Q: Which surface of the target does the binder cover? The target is Rpo11, a subunit of archaeal DNA-directed RNA polymerase, and the binder is a nanobody.

Target: MQPYIVEKTDDSVTIAFKDANLTLITPLMDALYKDDNVELVRYIDKHPELEDRRLYVKVKSGSPIEAIEKASDAVSEYYSVKE

Starting binder: QVQLQESGGGLVQPGGSLRLSCAASGDSISNYNMGWYRQAPGHQRELVAVKDADGRTTYTESVKGRFTISRDNARKMVYLQMNSLKPEDTAVYYCNALRLTFSGGKFRYYDYWGQGTQVTVSS

Computed backbone of the complex, before any changes:
Amino acid sequence: MQPYIVEKTDDSVTIAFKDANLTLITPLMDALYKDDNVELVRYIDKHPELEDRRLYVKVKSGSPIEAIEKASDAVSEYYSVKE
Amino acid sequence: QVQLQESGGGLVQPGGSLRLSCAASGDSISNYNMGWYRQAPGHQRELVAVKDADGRTTYTESVKGRFTISRDNARKMVYLQMNSLKPEDTAVYYCNALRLTFSGGKFRYYDYWGQGTQVTVSS
């Protein structure tokens, strides 16, 4: 699964995924939902045959990319991901 | 790692033109979103232009039609052609390289900045 940034504002980011994997994305979204600094998390899968699936994250303060990185660290340590 | 160095700034009259250059060293820039930002004294750093790894461009509204971003991945160069300059364009201009990866279940982002080059448009 390879992420790339589609759009970024001061408080939000939209990430698309080549070869999206919901087994990896679902626990990431759960960690983001639990973060008090995260205002909104939205998974976008309207046209998977035409567009890559997307994750939208909006934060209350600071960097939305850092919030995603923090959430992924928490998930990775819980599952002991080898890579 | 990517190190960035801007050049081409200077003093110019209103209506004039400048071409900023950003020389990258270290890793290839082909997978990075490359951008120009600017900051005037007492203001927040603001986006000017971005050219992403896929070649898409975004400009802030106040520079559309006047500024053009371009990139040469083989030479590791990014450029900002600034035409029809106005006093409001006076700022330090910064080059930026941004990349996001997901490996081993972890997101990592790489966010590199140059030291900036001063552009002054005297009225």
């Amino acid at each position: 699964m390879q992420p790339y940034i589609v759009e970024k504002t001061d408080d939000s980011v939209t990430i698309a995924f080549k070869d999206a994997n919901l087994t990896l994305i679902t626990p990431l979204m759960d960690a983001l939902y639990k973060d008090d600094n995260v205002e909104l998390v939205r998974y976008i899968d309207k046209h998977p045959e035409l567009e890559d699936r997307r994750l939208y994250v909006k934060v209350k303060s600071g960097s939305p990319i850092e919030a995603i990185e923090k959430a992924s660290d928490a998930v990775s340590e819980y599952y002991s991901v080898k890579e | 790692q990517v190190q960035l160095q801007e050049s081409g700034g200077g003093l110019v009259q209103p209506g004039g033109s400048l071409r900023l250059s950003c020389a990258a060293s270290g890793d290839s820039i082909s997978n990075y979103n490359m951008g120009w930002y600017r900051q005037a004294p007492g203001h927040q750093r603001e986006l000017v232009a971005v050219k992403d790894a896929d070649g898409r461009t975004t400009y802030t509204e106040s520079v559309k039609g006047r500024f053009t971003i371009s990139r040469d991945n083989a030479r590791k160069m990014v450029y900002l052609q600034m035409n029809s300059l106005k006093p409001e364009d006076t700022a330090v201009y910064y080059c930026n390289a941004l990349r996001l990866t997901f490996s081993g279940g972890k997101f990592r982002y790489y966010d590199y900045w140059g030291q900036g080059t001063q552009v002054t448009v005297s009225s």

A: The site spans the target's N-terminal strands and loops, including P3 to D11, and a neighboring helix face from I65 to S76. All structures and outcomes here are computed, not measured. Numbering is sequential along each chain, with no antibody scheme. Each step is compared with the reference, the best design so far.

Q: The first step is Y109I, in the binder's CDR3. The start has no reliable pose, so the tyrosine's contacts are unknown. How does the edit change binding?

A: It erodes predicted binding and is dropped. The variant's placement is also uncertain, so contacts cannot say why.

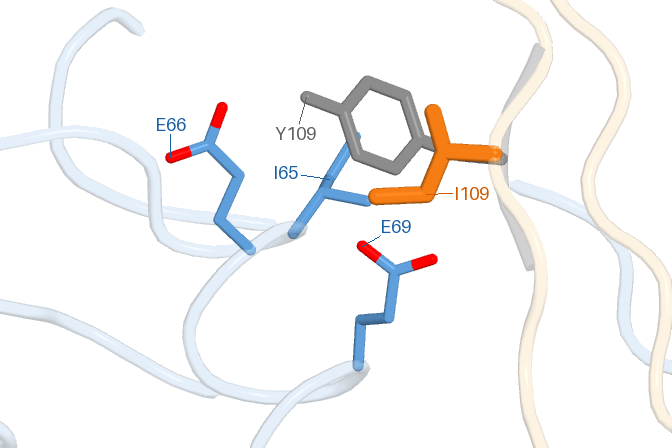
Y109I near target I65, E66 and E69, with the old side chain gray, the new one orange and target residues blue. Dashes in these pictures mark polar contacts in a single prediction; the text counts only contacts that most of the models share.

Q: What would you expect from F107Y, also in CDR3 and likewise without known contacts?

A: Expect weaker binding, likely. The edit adds just a hydroxyl, but neither design settles into a pose that could explain its cost. The start remains the reference.

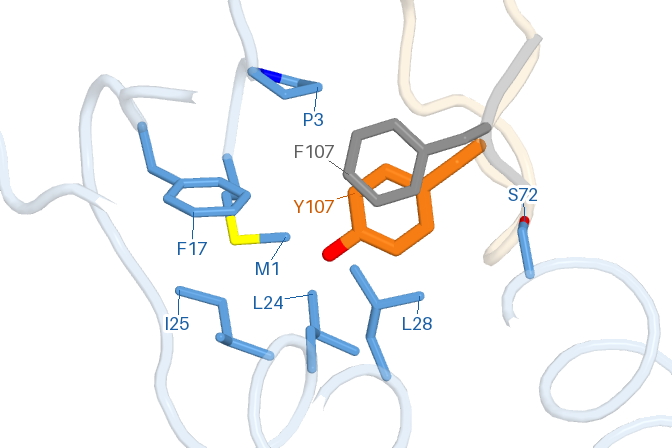
F107Y with target residues including P3, F17, L28 and S72.

Q: Does N33D, in CDR1 of that still unplaced binder, leave the target bound more firmly?

A: Yes, more firmly in the prediction, and N33D is carried forward. The binder now has a defined pose, yet D33 makes no lasting contact with the target. Swapping an amide for a carboxylate may act indirectly, perhaps on loop shape.

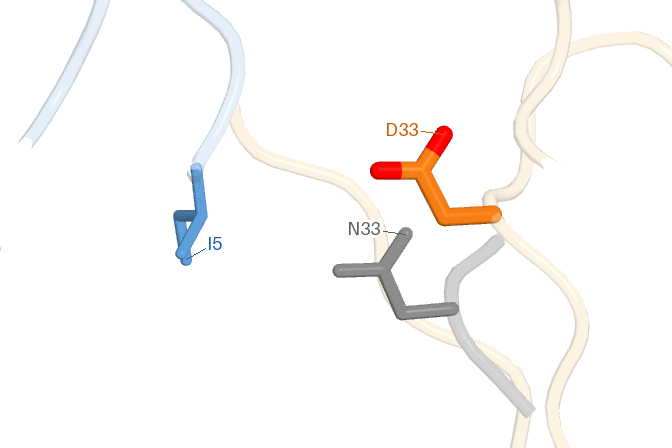
N33D with target I5.

Q: In this new reference, F107 lies against target P3, F17, L28, I68, E69 and S72, and its backbone hydrogen-bonds to S72. What does F107Y do here?

A: It sharply erodes predicted binding and is dropped. No reliable pose remains. The ring seems to occupy a largely hydrophobic pocket, where a hydroxyl may lack both room and a hydrogen-bonding partner.

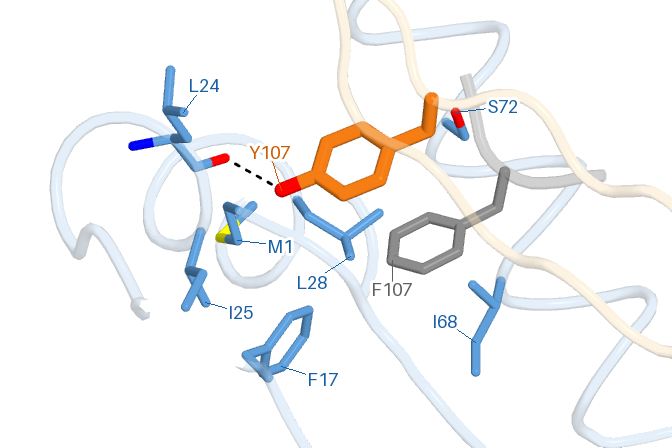
F107Y with target residues including F17, L28, I68 and S72.

Q: Binder F102, in CDR3, rests on target M1, P3 and L24. What would you expect from F102L?

A: Expect weaker binding, so F102 stays. The variant cannot be placed with confidence. Leucine is hydrophobic too, but probably covers this patch less well than a broad, flat ring.

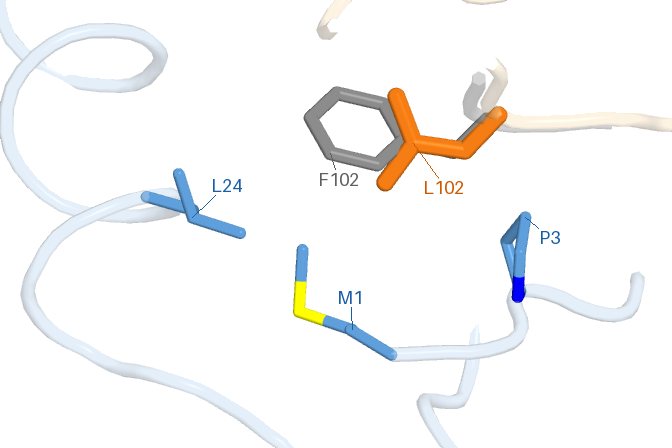
F102L with target M1, P3 and L24.

Q: Does F107P, replacing the ring in that pocket by target P3, F17 and I68, give a firmer hold?

A: No, the predicted hold is far weaker, and the edit is dropped. The pose becomes uncertain. Proline would leave much of the pocket empty, and it constrains a backbone that was hydrogen-bonded to target S72.

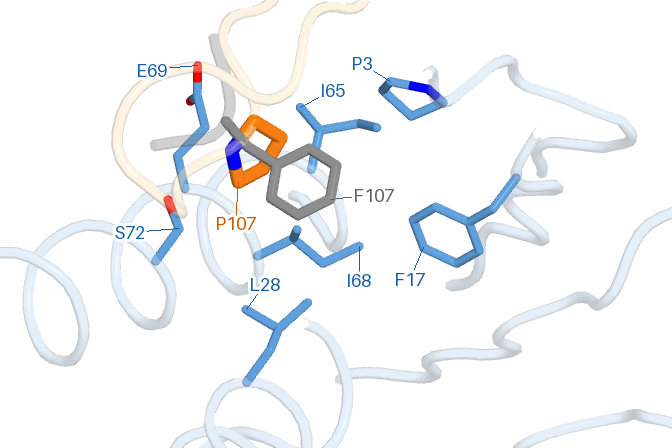
F107P laid onto the earlier design's pose, with target residues including P3, F17, I68 and S72.

Q: Binder D52, in CDR2, has no consistent contact with the target. How does D52F change binding?

A: It boosts predicted binding and joins N33D in the reference. F52 lies against target I5 and V6, and binder R56 gains contact with target Y4. Binder Y109 meanwhile loses its contact with I5 and its backbone hydrogen bond to E69. The likely benefit is that a ring covers nonpolar strand surface that a carboxylate suits poorly.

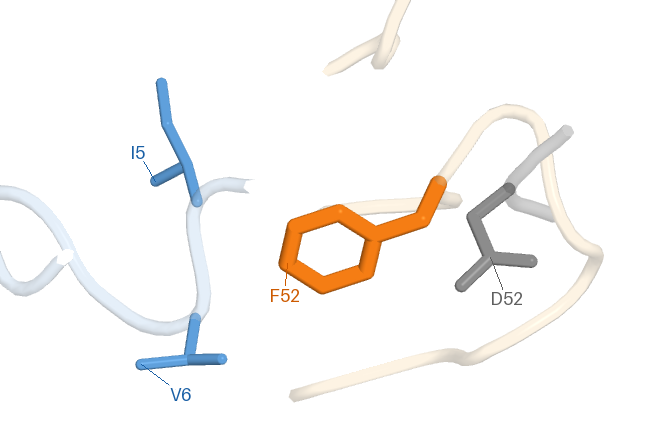
D52F with target I5 and V6.

Q: Binder Y109 now leans on I65, E66 and E69 of the target helix. What would you expect from Y109M?

A: Expect weaker binding, which keeps tyrosine in place. M109 still touches I65 and forms a backbone hydrogen bond to E69, but no longer packs against either glutamate. A narrow chain probably covers less of the helix than the ring does.

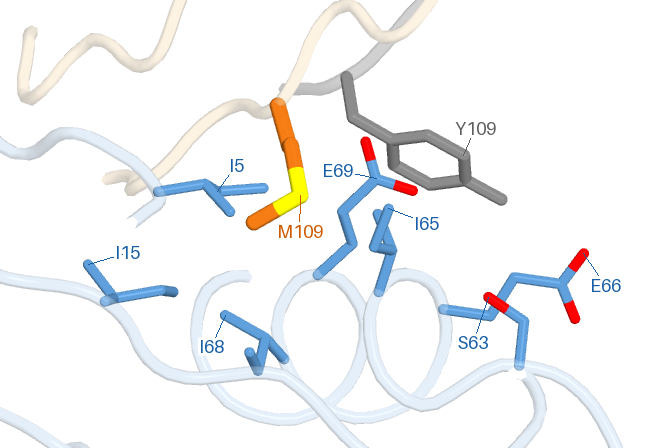
Y109M with target residues including I65, E66 and E69.

Q: F107 currently contacts target P3, F17, L28, I68 and S72. Is the target bound more firmly with F107E?

A: No, far less firmly by prediction, and the edit is dropped. No dependable pose emerges. Burying a charge among hydrophobic residues is costly, and the nearby target E69 might repel it as well.

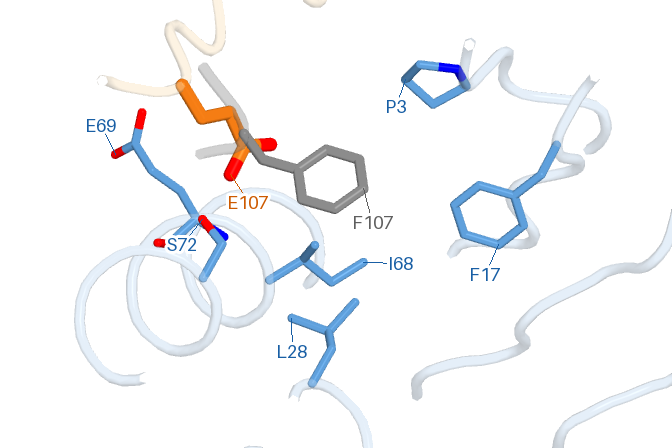
F107E laid onto the earlier design's pose, with target residues including P3, F17, L28 and E69.

Q: Binder T101, in CDR3, only grazes target P3. What does T101I do to binding?

A: It greatly boosts predicted binding and is carried forward with N33D and D52F. I101 still only brushes P3, while binder V50 gains contact with target I5. These contacts hardly explain so large a gain. Isoleucine keeps threonine's branching without the hydroxyl, and might help hold the loop that carries F102 and F107.

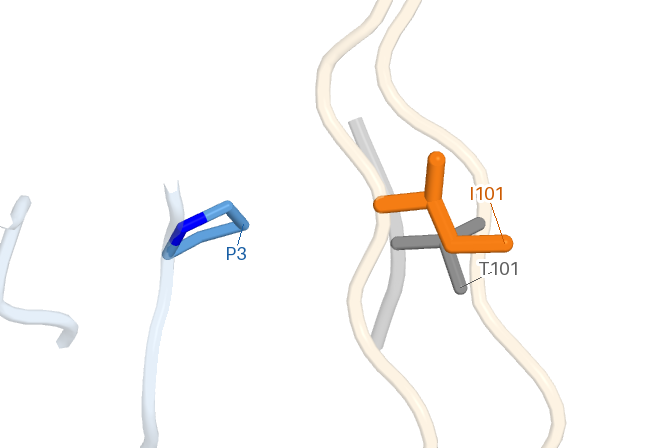
T101I with target P3.

Q: With I101 present, Y109 still sits against target I65, E66 and E69. What would you expect from Y109M in this setting?

A: Expect much weaker binding, and the reference stands. M109 again has only I65 and a backbone hydrogen bond to E69, and this time the pose shifts. Binder Y37 gains a hydrogen bond to target K8, L100 meets I5, and F107 meets F17. Binder Q44 loses its hydrogen bond to target T9, V50 leaves I5, and F52 leaves Y4. The tyrosine may therefore help set the whole binder's orientation.

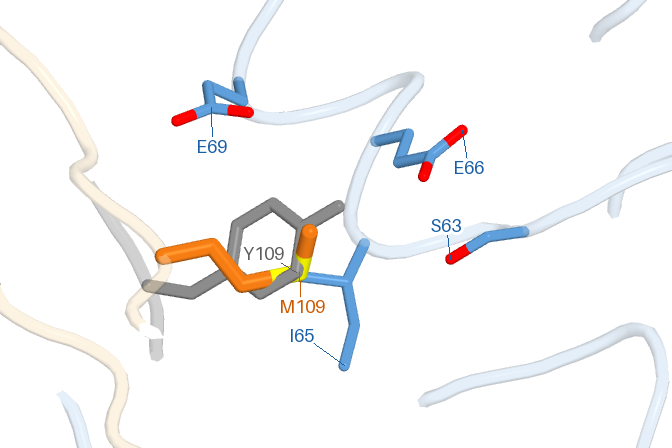
Y109M with target S63, I65, E66 and E69.

Q: Binder R56, in CDR2, lies against target Y4. Does R56N make the hold firmer?

A: No, it is predicted to be about as firm, and R56 stays. N56 gives up Y4 and only skims target K18. The arginine's contact apparently contributes little.

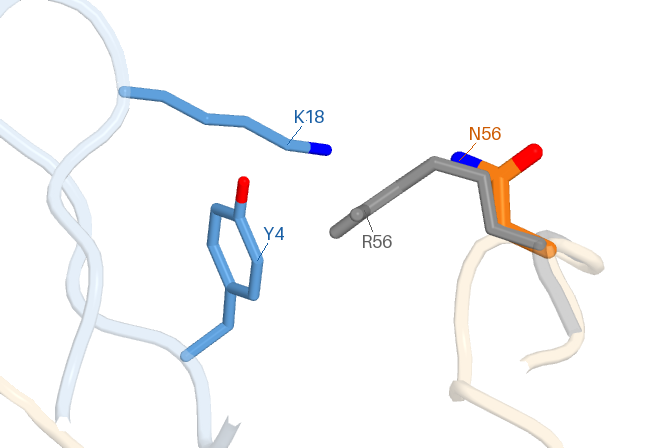
R56N with target Y4 and K18.

Q: How does D54S change binding, given that this CDR2 aspartate makes no persistent target contact?

A: It leaves predicted binding about as is and is not kept. S54 makes no steady contact either, though the pose moves. Binder Y37 trades packing on target K8 for a hydrogen bond to it, and L47 also meets K8. Binder Q44 loses its hydrogen bond to target T9 and its contact with D10, while binder E46 comes near the like-charged D10. These changes may roughly cancel.

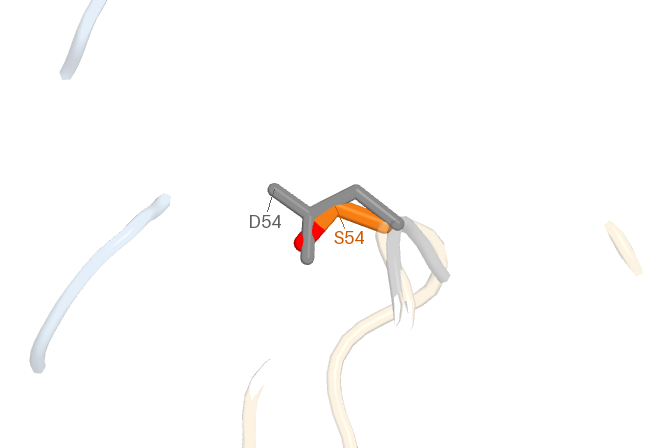
D54S with the old binder laid onto the new pose, and no target residue close enough to draw.

Q: F107 now touches target P3, I15, I68 and E69, with its backbone still bonded to S72. What would you expect from F107Y on this reference?

A: Expect far weaker binding, so phenylalanine stays. The pose again becomes unreliable. The edits gained elsewhere do not seem to make the pocket any more tolerant of a hydroxyl.

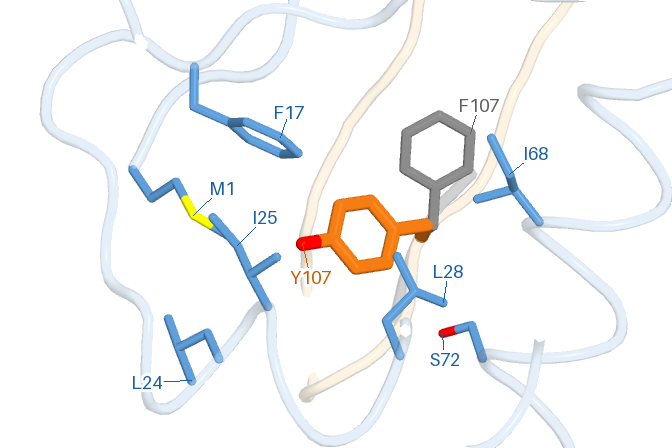
F107Y with target residues including F17, L28, I68 and S72.

Q: F102 still covers target M1, P3 and L24. Does F102Q leave the target bound more firmly?

A: No, much less firmly in the model, and it is dropped. The variant has no trustworthy pose. A polar amide is probably a poor partner for this greasy patch, and the leucine result suggests that ring shape matters too.

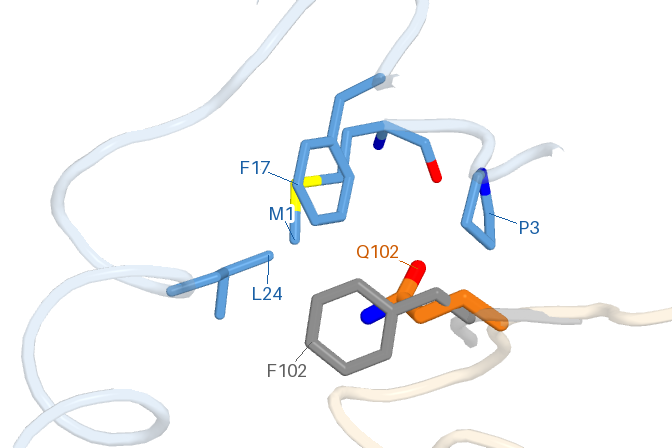
F102Q with target M1, P3, F17 and L24.

Q: What does Y109D do, replacing the ring that rests on target I65, E66 and E69?

A: It erodes predicted binding and is dropped. D109 touches I65 and makes a backbone hydrogen bond to E69, but its negative charge sits close to that same glutamate. As with methionine, lost ring packing is the likely cost, here with repulsion added.

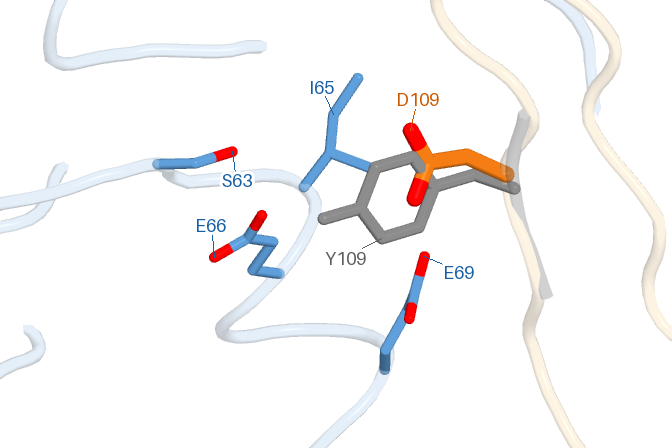
Y109D with target S63, I65, E66 and E69.

Q: Which design comes out best overall?

A: N33D+D52F+T101I, which is predicted to bind far better than the start and has a confidently modelled interface.

Final binder: QVQLQESGGGLVQPGGSLRLSCAASGDSISNYDMGWYRQAPGHQRELVAVKFADGRTTYTESVKGRFTISRDNARKMVYLQMNSLKPEDTAVYYCNALRLIFSGGKFRYYDYWGQGTQVTVSS

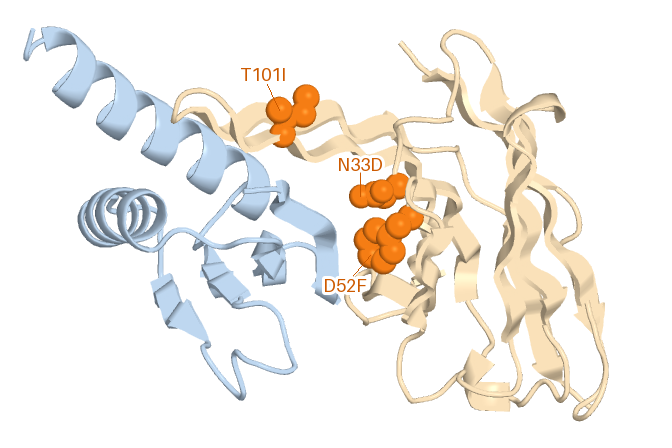
The whole final complex, with the target pale blue, the binder pale orange and side chains that differ from the start as orange spheres.

Q: What does this target want from a binder?

A: The predictions favor aromatic side chains in CDR3: phenylalanine at 107 in the pocket by target P3, I15 and I68, phenylalanine at 102 over M1, P3 and L24, and tyrosine at 109 along I65, E66 and E69. They also favor nonpolar cover for the target strand around Y4 and I5, supplied by binder F52 together with V50, L98 and L100. Aspartate at 33 and isoleucine at 101 are favored too, although direct contacts do not explain why.

Around this core, binder R108 forms salt bridges with target E69 and D73, and K106 rests on S76. In the framework, Y37 lies against target K8, and Q44 hydrogen-bonds to T9 and D11. No edit probes these positions, so their importance is uncertain. Binder positions 54 and 56 tolerate the small polar replacements tried.

The predictions argue against a hydroxyl, a negative charge or proline at 107, against giving up the ring at 102 or 109, even for a hydrophobic chain, and against placing an acid beside target E69.